Biochemist: The target is BolA-like protein 2 from Protostomia: MSITVEQLKTKLIDKLAATHVEIEDVSDGCGAKFVAKIVSSKFDGLSLLEQHRLVNEAIADEMNLIHSFRMKTMTPEKFAAESSK

The starting antibody Fv, numbered sequentially along each chain, is: VH: QVQLQQSGPRLVRPSQTLSLTCAISGDSIISSDSTWSWIRQSPSRGLEWLGRTYYKSSWRNDYAVSVKSRITVNPDTSRNQFTLQLNSVTPEDTALYYCARAPSDGGTGDMGPFDYWGQGTLVTVSS VL: QSALTQPASVSGSPGQSITISCTGTSSSKLSMDFVNWYQQHPDKAPKVLLYEVDERASGVSSRFSGSKSGNTASLTISGLQAEDQADYHCSSVTTSDNTVFGGGTKLTVL

Predicted starting complex, target first:
């Protein structure tokens, strides 16, 4: 059974109340490798490491099956500022 | 406070194996929050990441393509250290070698910056 | 040859702002969202300034800032000071979880 982008997106939205989730499967089908951008107000006031730990907790079961999960985490305010450029 | 202390010979003959050790204090090599890398620096190539070891349910390694056929990075949990072995060295492997830690988010490939570095070991490969 | 290109040198006068670029090639498998910046004074190990493009490491002055546009990340140093004279390196990660460093930029403060 392989982990899909949709499974990860659904779980991140549910567990983190994420307002924007971008995930790309960058593996050639041999291993599950992903690159993600995750936006949530639950990241407000947290260090970057603390933000990443929340993601790991939210998808802990899937992380055991994933070879690589690269993420950029941000608050909605930072995402809006970045998007308006 | 995390500290990385390097040791190993500074002169290696061509075709031999370069071996260096990095001893860790203030953190544990099996910590899921950390990855352990070797990086070298030379005037001709600048900074060059060589490889890493880290623990995610089991020990994992990533190696730079340029040295993948010659490199091994091994943890030693009993001594809280990790080693570099680079086989079949040539004078082009002459460099200042660093070990470094990068924080991790629990054992995935998502790694932060190299926030702690060893003191550096200048290794000369020469007859 | 590095997949991240930096200018070999830049210079500025005290009080000015300077910018150092770090550009990935279009064929590289690098993520420019994960660019880190390091400062390195002579005979010392590199020290992290910024990570993930624009996040300052603990204790780093707000004079250091980062940004990216397209496939280029930039480090900006405002209010240039003599102690900013150093080498500056960018790095990122490939989709194969390899770390790649740029060639480095020597900053001279005139």
């Amino acid at each position: 059974m392989s982990i899909t982008v949709e499974q990860l997106k659904t779980k991140l939205i549910d567990k983190l109340a994420a307002t924007h989730v971008e995930i790309e499967d960058v593996s050639d089908g041999c291993g599950a490798k992903f690159v993600a951008k995750i936006v949530s107000s639950k990241f407000d006031g947290l260090s970057l490491l603390e933000q990443h730990r929340l993601v790991n907790e939210a998808i802990a079961d899937e992380m055991n099956l994933i070879h690589s999960f690269r993420m950029k985490t941000m608050t909605p305010e930072k995402f809006a500022a970045e998007s308006s450029k | 406070q995390v500290q990385l202390q390097q040791s190993g010979p500074r002169l290696v003959r061509p075709s031999q194996t370069l071996s260096l050790t990095c001893a860790i204090s203030g953190d544990s090599i099996i910590s899921s929050d950390s990855t352990w890398s070797w990086i070298r620096q030379s005037p001709s190539r600048g900074l060059e990441w060589l490889g890493r070891t880290y623990y995610k349910s089991s020990w994992r390694n990533d190696y730079a393509v340029s040295v993948k056929s010659r490199i091994t990075v091994n943890p030693d949990t009993s001594r809280n250290q990790f080693t570099l072995q680079l086989n079949s060295v040539t004078p082009e492997d002459t460099a200042l070698y660093y070990c470094a830690r990068a924080p991790s988010d629990g054992g995935t490939g998502d790694m932060g910056p190299f926030d702690y570095w060893g003191q550096g070991t200048l290794v000369t490969v020469s007859s | 040859q590095s997949a991240l290109t930096q200018p070999a040198s830049v210079s500025g006068s005290p009080g000015q702002s300077i910018t150092i670029s770090c550009t990935g090639t279009s064929s590289s498998k690098l993520s420019m969202d994960f660019v880190n910046w390091y400062q390195q004074h002579p005979d010392k190990a590199p020290k992290v300034l910024l990570y993930e493009v624009d996040e300052r490491a603990s204790g780093v002055s707000s004079r250091f800032s980062g940004s990216k546009s397209g496939n280029t990340a930039s480090l900006t140093i405002s209010g240039l000071q003599a102690e900013d004279q150093a080498d500056y390196h960018c790095s990122s990660v490939t989709t194969s979880d390899n770390t790649v460093f740029g060639g480095g930029t020597k900053l001279t403060v005139l």

Structural biologist: All structures and binding changes here are computed predictions, not measurements.

Biochemist: With H: and L: marking the antibody chains and target residues unprefixed, the first swap is L:F34→R. The phenylalanine rests against R70, M71 and K72. Is predicted binding up, down or flat?

Structural biologist: Flat, by prediction, so the starting design remains the parent sequence. Arginine gives up that packing and sits near the like-charged R70, while L:E52 loses its backbone hydrogen bond to K72. The contacts don't explain this tolerance.

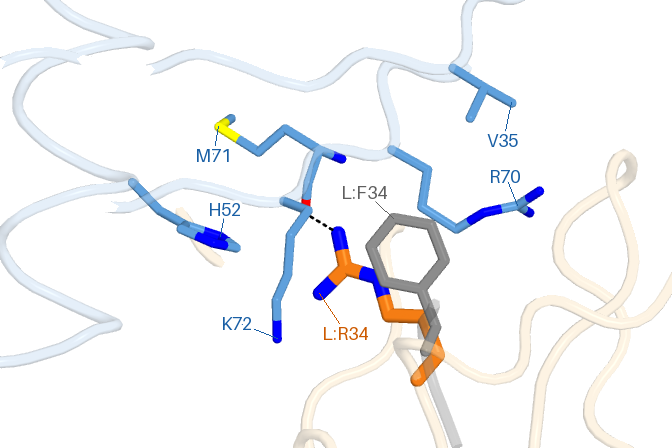
L:F34→R beside R70, M71 and K72, with the old side chain gray, the new one orange and target residues blue. In every panel, a dashed line is a polar contact in that particular model; only those that persist from model to model count as bonds in the text.

Biochemist: Characterise the effect of H:K56→I, H:M111→Q, L:F34→E and L:E52→Q. H:K56 has no steady contact, H:M111 and L:F34 share R70, and L:E52 touches L48 and K72.

Structural biologist: Unfavourable: predicted binding suffers. No reliable pose emerges, so I can't single out a cause.

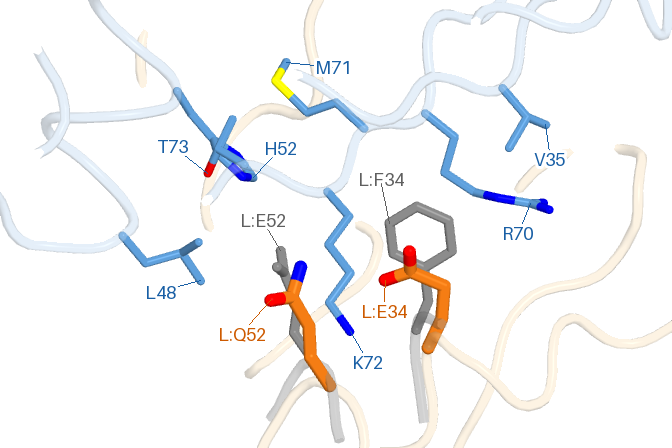
L:E52→Q and L:F34→E with target L48, R70 and K72.

Biochemist: Take H:D105→L, H:D110→G, H:M111→F and L:E55→D. The old residues contact, respectively, H52 and N56, H52 and R70, R70, and K78. Is weaker binding predicted?

Structural biologist: No, comparable binding is predicted, and the parent sequence stays. H:L105 packs against L48 and H52, H:F111 keeps R70, and L:D55 keeps the K78 salt bridge, but H:G110 loses contact. Gains and losses may cancel.

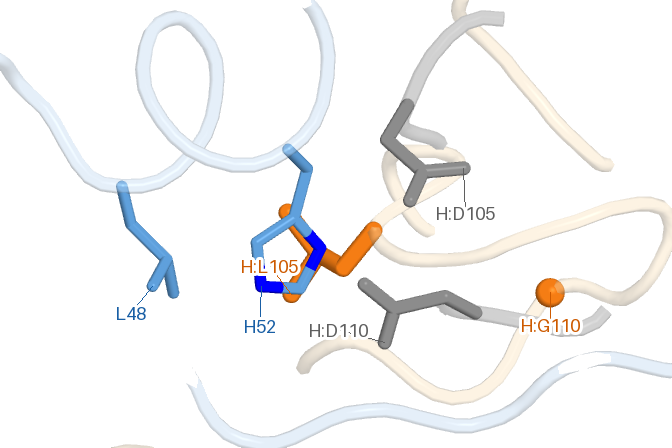
H:D105→L and H:D110→G near L48 and H52, with the old binder laid onto the new pose.

Biochemist: Would H:S57→Y, H:D105→R, L:E52→I and L:E55→K make the binder better? H:S57 has no stable partner, H:D105 meets H52 and N56, L:E52 meets L48 and K72, and L:E55 pairs with K78.

Structural biologist: Probably not; it looks worse in the prediction. The pose is uncertain, though replacing acids near the target's lysines may spoil the charge match.

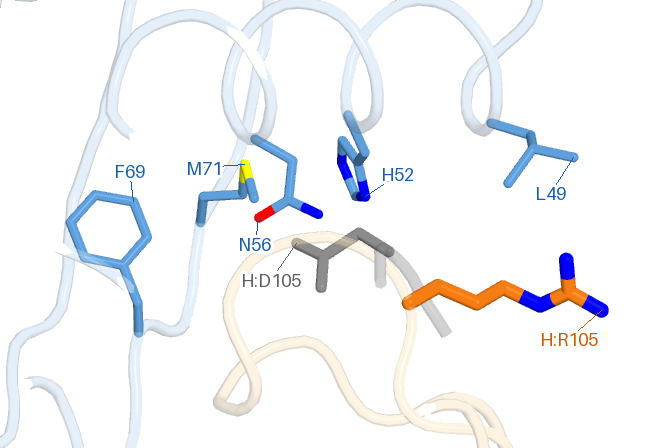
H:D105→R with target L49, H52 and N56.

Biochemist: Next come H:R60→L, L:D33→N, L:E52→I and L:D54→S. H:R60 grazes H67, L:D33 grazes K37 and K72, L:E52 touches L48 and K72, and L:D54 pairs with K78. Better, worse or the same?

Structural biologist: Worse, in the prediction, with no trustworthy pose. Removing acids beside lysines is again a plausible cause.

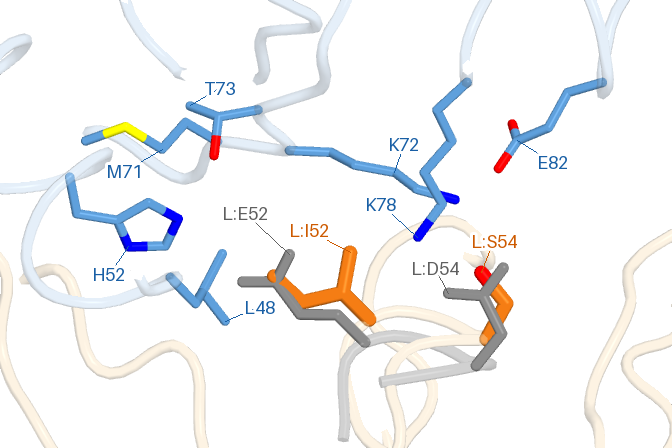
L:E52→I and L:D54→S with target L48, K72 and K78.

Biochemist: Consider H:T108→D, H:G109→Y, H:M111→V and L:F34→E. H:T108 brushes M63 and F69, H:G109 makes a backbone hydrogen bond to R70, and the others pack against that arginine. Up, down or flat?

Structural biologist: Down, as computed. The mutant can't be placed confidently, so disruption around R70 is only a guess.

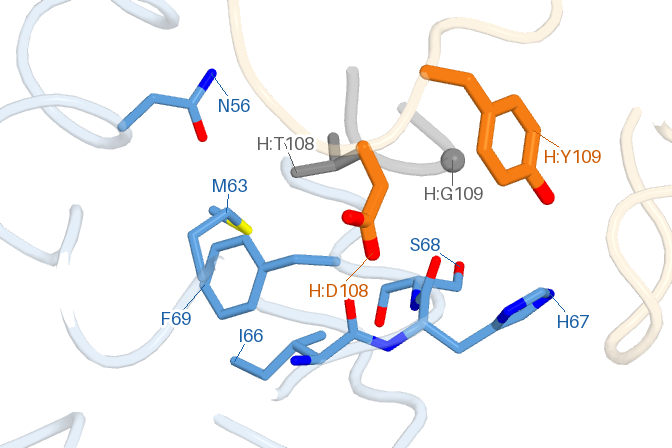
H:T108→D and H:G109→Y with target M63, H67 and F69.

Biochemist: How would you characterise L:S31→L? The serine has no steady target contact.

Structural biologist: Strongly favourable: predicted binding improves greatly, and this becomes the parent sequence. Leucine reaches V35 on a target strand. It probably buries a nonpolar surface that the short, polar serine leaves uncovered.

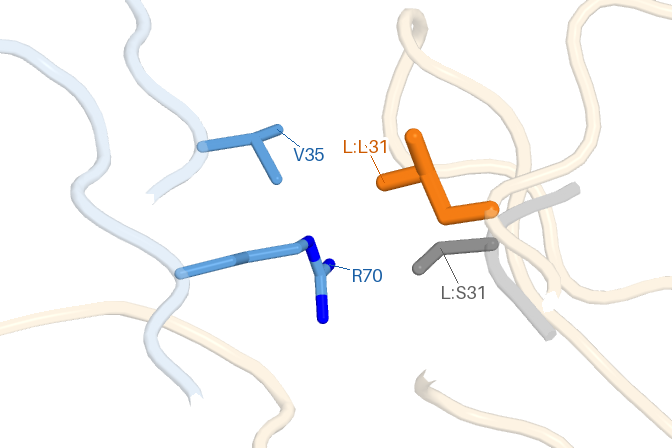
L:S31→L with target V35 and R70.

Biochemist: H:T35→S also alters a residue without steady contact. Is weaker binding predicted than for the parent sequence?

Structural biologist: Yes, weaker binding is predicted. Serine makes no steady contact either. Elsewhere, L:E55 leaves L48 while contacts form with M63, M71 and V35, which doesn't clearly explain the decline.

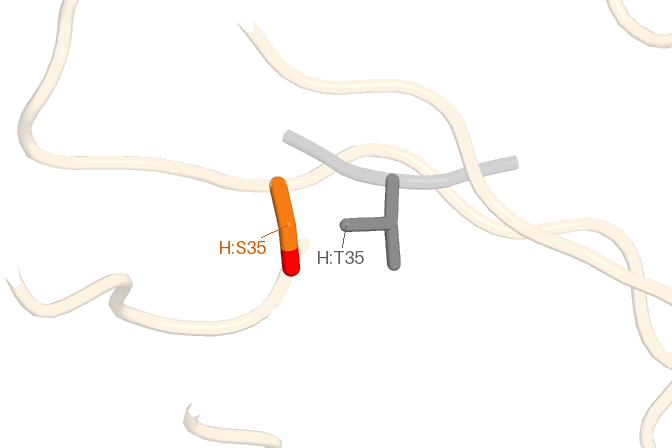
H:T35→S, with no target residue close enough to draw.

Biochemist: Would H:D105→L, H:G107→P, H:M111→F and H:F114→L improve things? H:D105 hydrogen-bonds to H52 and N56, H:G107 skims N56 and M63, H:M111 now only skims R70, and H:F114 has no steady partner.

Structural biologist: Probably, yes; the prediction improves and this becomes the parent sequence. H:L105 packs against L48, L49 and H52, keeping the backbone bond to N56. H:P107 rests on N56 and M63, H:F111 makes a backbone hydrogen bond to R70, and H:L114 remains unengaged. Leucine seems suited to that nonpolar helical patch, and proline may stiffen the loop, but no swap earns individual credit.

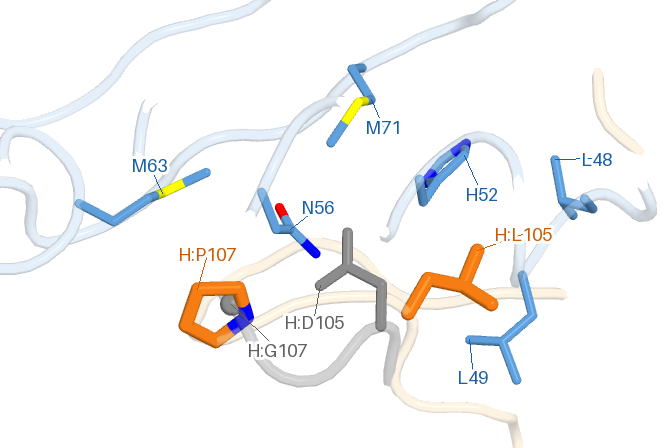
H:D105→L and H:G107→P with target L48, L49, H52, N56 and M63.

Biochemist: Now H:I30→L, H:D33→Y, H:P107→I and L:E55→Y. H:I30 lacks steady contact, H:D33 grazes R53, H:P107 covers N56 and M63, and L:E55 pairs with K78. Better, worse or the same?

Structural biologist: Worse, by prediction. The first two positions gain nothing, H:I107 adds F69, and L:Y55 trades the K78 salt bridge for a hydrogen bond. Losing proline's rigidity might outweigh the extra packing.

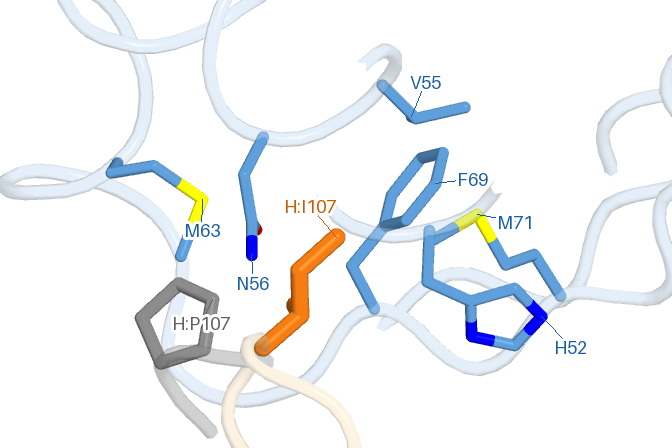
H:P107→I with target N56, M63 and F69.

Biochemist: Up, down or flat after H:D110→S, L:Y51→K, L:E55→Y and L:V93→K? The originals touch H52 and R70, L48, K78, and R70, respectively.

Structural biologist: Predicted binding is far down. H:S110 bonds to the F69 backbone instead, L:K51 loses L48, and L:Y55 turns to L48 and Q51. L:K93 puts positive charge against R70. Repulsion and lost packing probably both contribute.

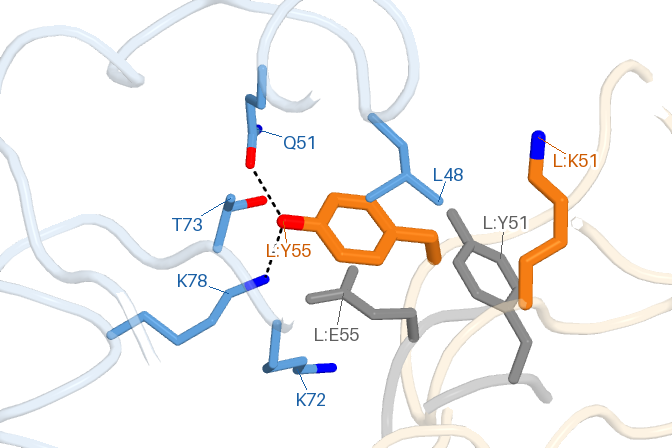
L:E55→Y and L:Y51→K with target L48, Q51 and K78.

Biochemist: Characterise H:T108→E, H:D110→W, L:D33→W and L:F34→I. H:T108 engages H67 and the F69 backbone, H:D110 meets H52 and R70, L:D33 brushes K37 and K72, and L:F34 covers V35 and R70 through K72.

Structural biologist: Very unfavourable: modelled binding suffers greatly. There is no dependable pose, though the bulky tryptophans may crowd the interface.

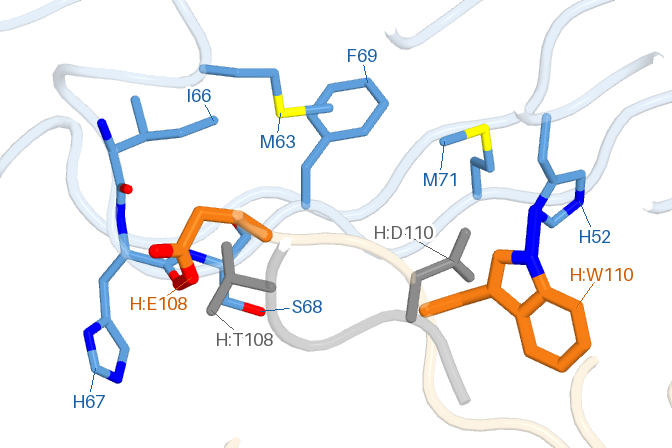
H:T108→E and H:D110→W with target H52, H67 and F69.

Biochemist: Is weaker binding expected from H:D33→S, H:G106→F, H:D115→E and L:E55→N? H:D33 grazes R53, H:G106 grazes N56, H:D115 has no stable partner, and L:E55 pairs with K78.

Structural biologist: Yes, weaker binding is expected. None of the new heavy-chain residues holds the target, and L:N55 hardly reaches K78. H:L105 loses L48 and N56, and H:T108 loses H67. Replacing glycine may distort that loop, outweighing new salt bridges to R70 and K33.

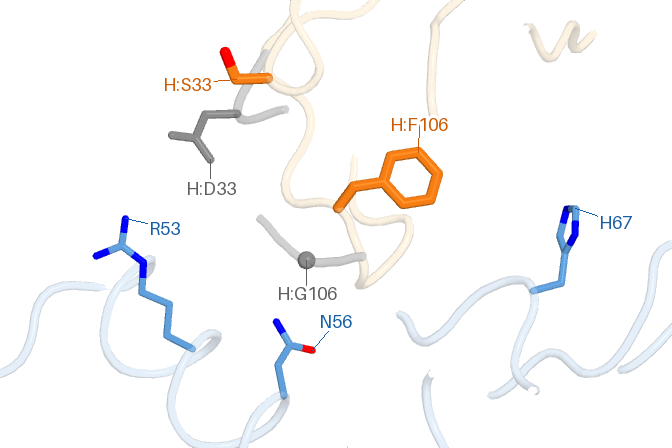
H:G106→F and H:D33→S with target R53, N56 and H67.

Biochemist: Would H:I29→S, H:T35→S, H:K56→R and L:E55→Y make a better binder? Only L:E55 has a steady contact, its K78 salt bridge.

Structural biologist: Probably, yes, as modelled, and this becomes the parent sequence. L:Y55 lies against L48, while the swapped heavy-chain residues remain unengaged. H:R60 gains H67, the H:L105 backbone bond moves from N56 to H52, and H:T108 loses its H67 packing and backbone pairing with F69. Covering L48 may help, but L:E55→Y also appears in poorer mutants and H:T35→S alone is unfavourable, so context seems to matter.

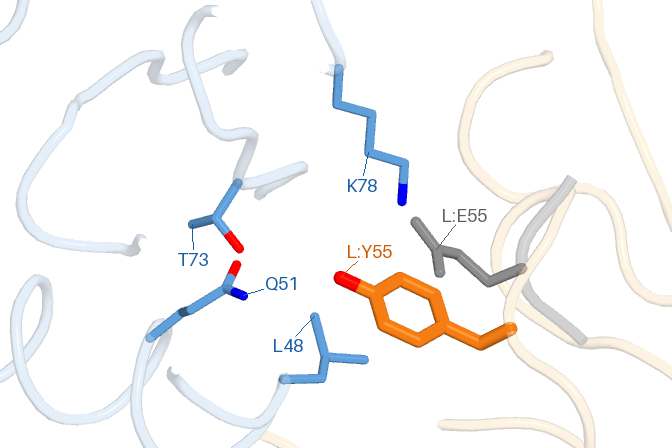
L:E55→Y with target L48, Q51 and K78.

Biochemist: L:S96→K replaces a serine that just brushes K33. Is it better, worse or the same?

Structural biologist: The same, as predicted, so it isn't kept. The lysine finds no steady partner and may simply face solvent.

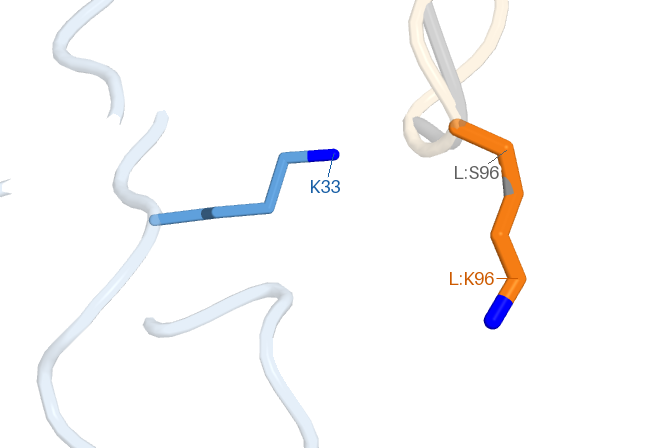
L:S96→K with target K33.

Biochemist: Which design comes out best overall?

Structural biologist: It carries H:I29→S, H:T35→S, H:K56→R, H:D105→L, H:G107→P, H:M111→F, H:F114→L, L:S31→L and L:E55→Y. Its interface is confidently modelled, and its predicted binding is far better than the start's: VH: QVQLQQSGPRLVRPSQTLSLTCAISGDSSISSDSSWSWIRQSPSRGLEWLGRTYYRSSWRNDYAVSVKSRITVNPDTSRNQFTLQLNSVTPEDTALYYCARAPSLGPTGDFGPLDYWGQGTLVTVSS VL: QSALTQPASVSGSPGQSITISCTGTSSSKLLMDFVNWYQQHPDKAPKVLLYEVDYRASGVSSRFSGSKSGNTASLTISGLQAEDQADYHCSSVTTSDNTVFGGGTKLTVL

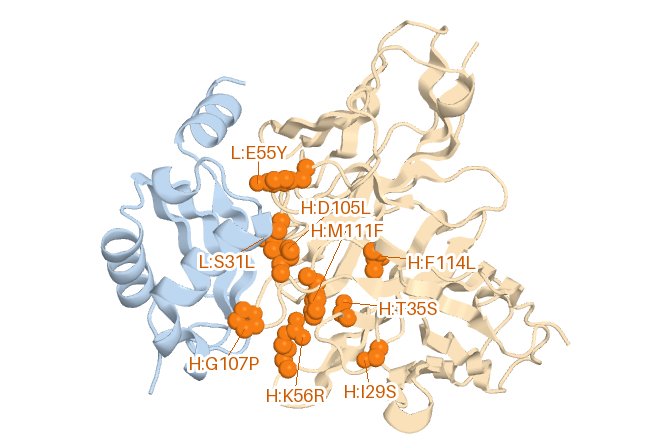
The final complex, with the target pale blue, the binder pale orange and side chains that differ from the start as orange spheres.

Biochemist: What does this target want from a binder?

Structural biologist: The predictions favour nonpolar packing supported by acids. The clearest case is leucine at L:31 against V35. On the helical surface, they favour H:L105 against L48, L49 and H52, H:P107 against N56, and L:Y51 and L:Y55 around L48, though that evidence comes from combined swaps. H:R60 holds H67, and H:T108 meets M63, S68 and F69. L:F34 and L:V93 cover R70, although arginine is tolerated at L:34.

Acids answer the target's basic residues: H:D110 and L:D97 pair with R70, L:D97 also with K33, L:D33 with K37, L:E52 with K72, and L:D54 with K78. The predictions disfavour combinations that strip several of these acids, put glutamate at L:34 or lysines at L:51 and L:93, or add bulky aromatics at H:106, H:109 or H:110.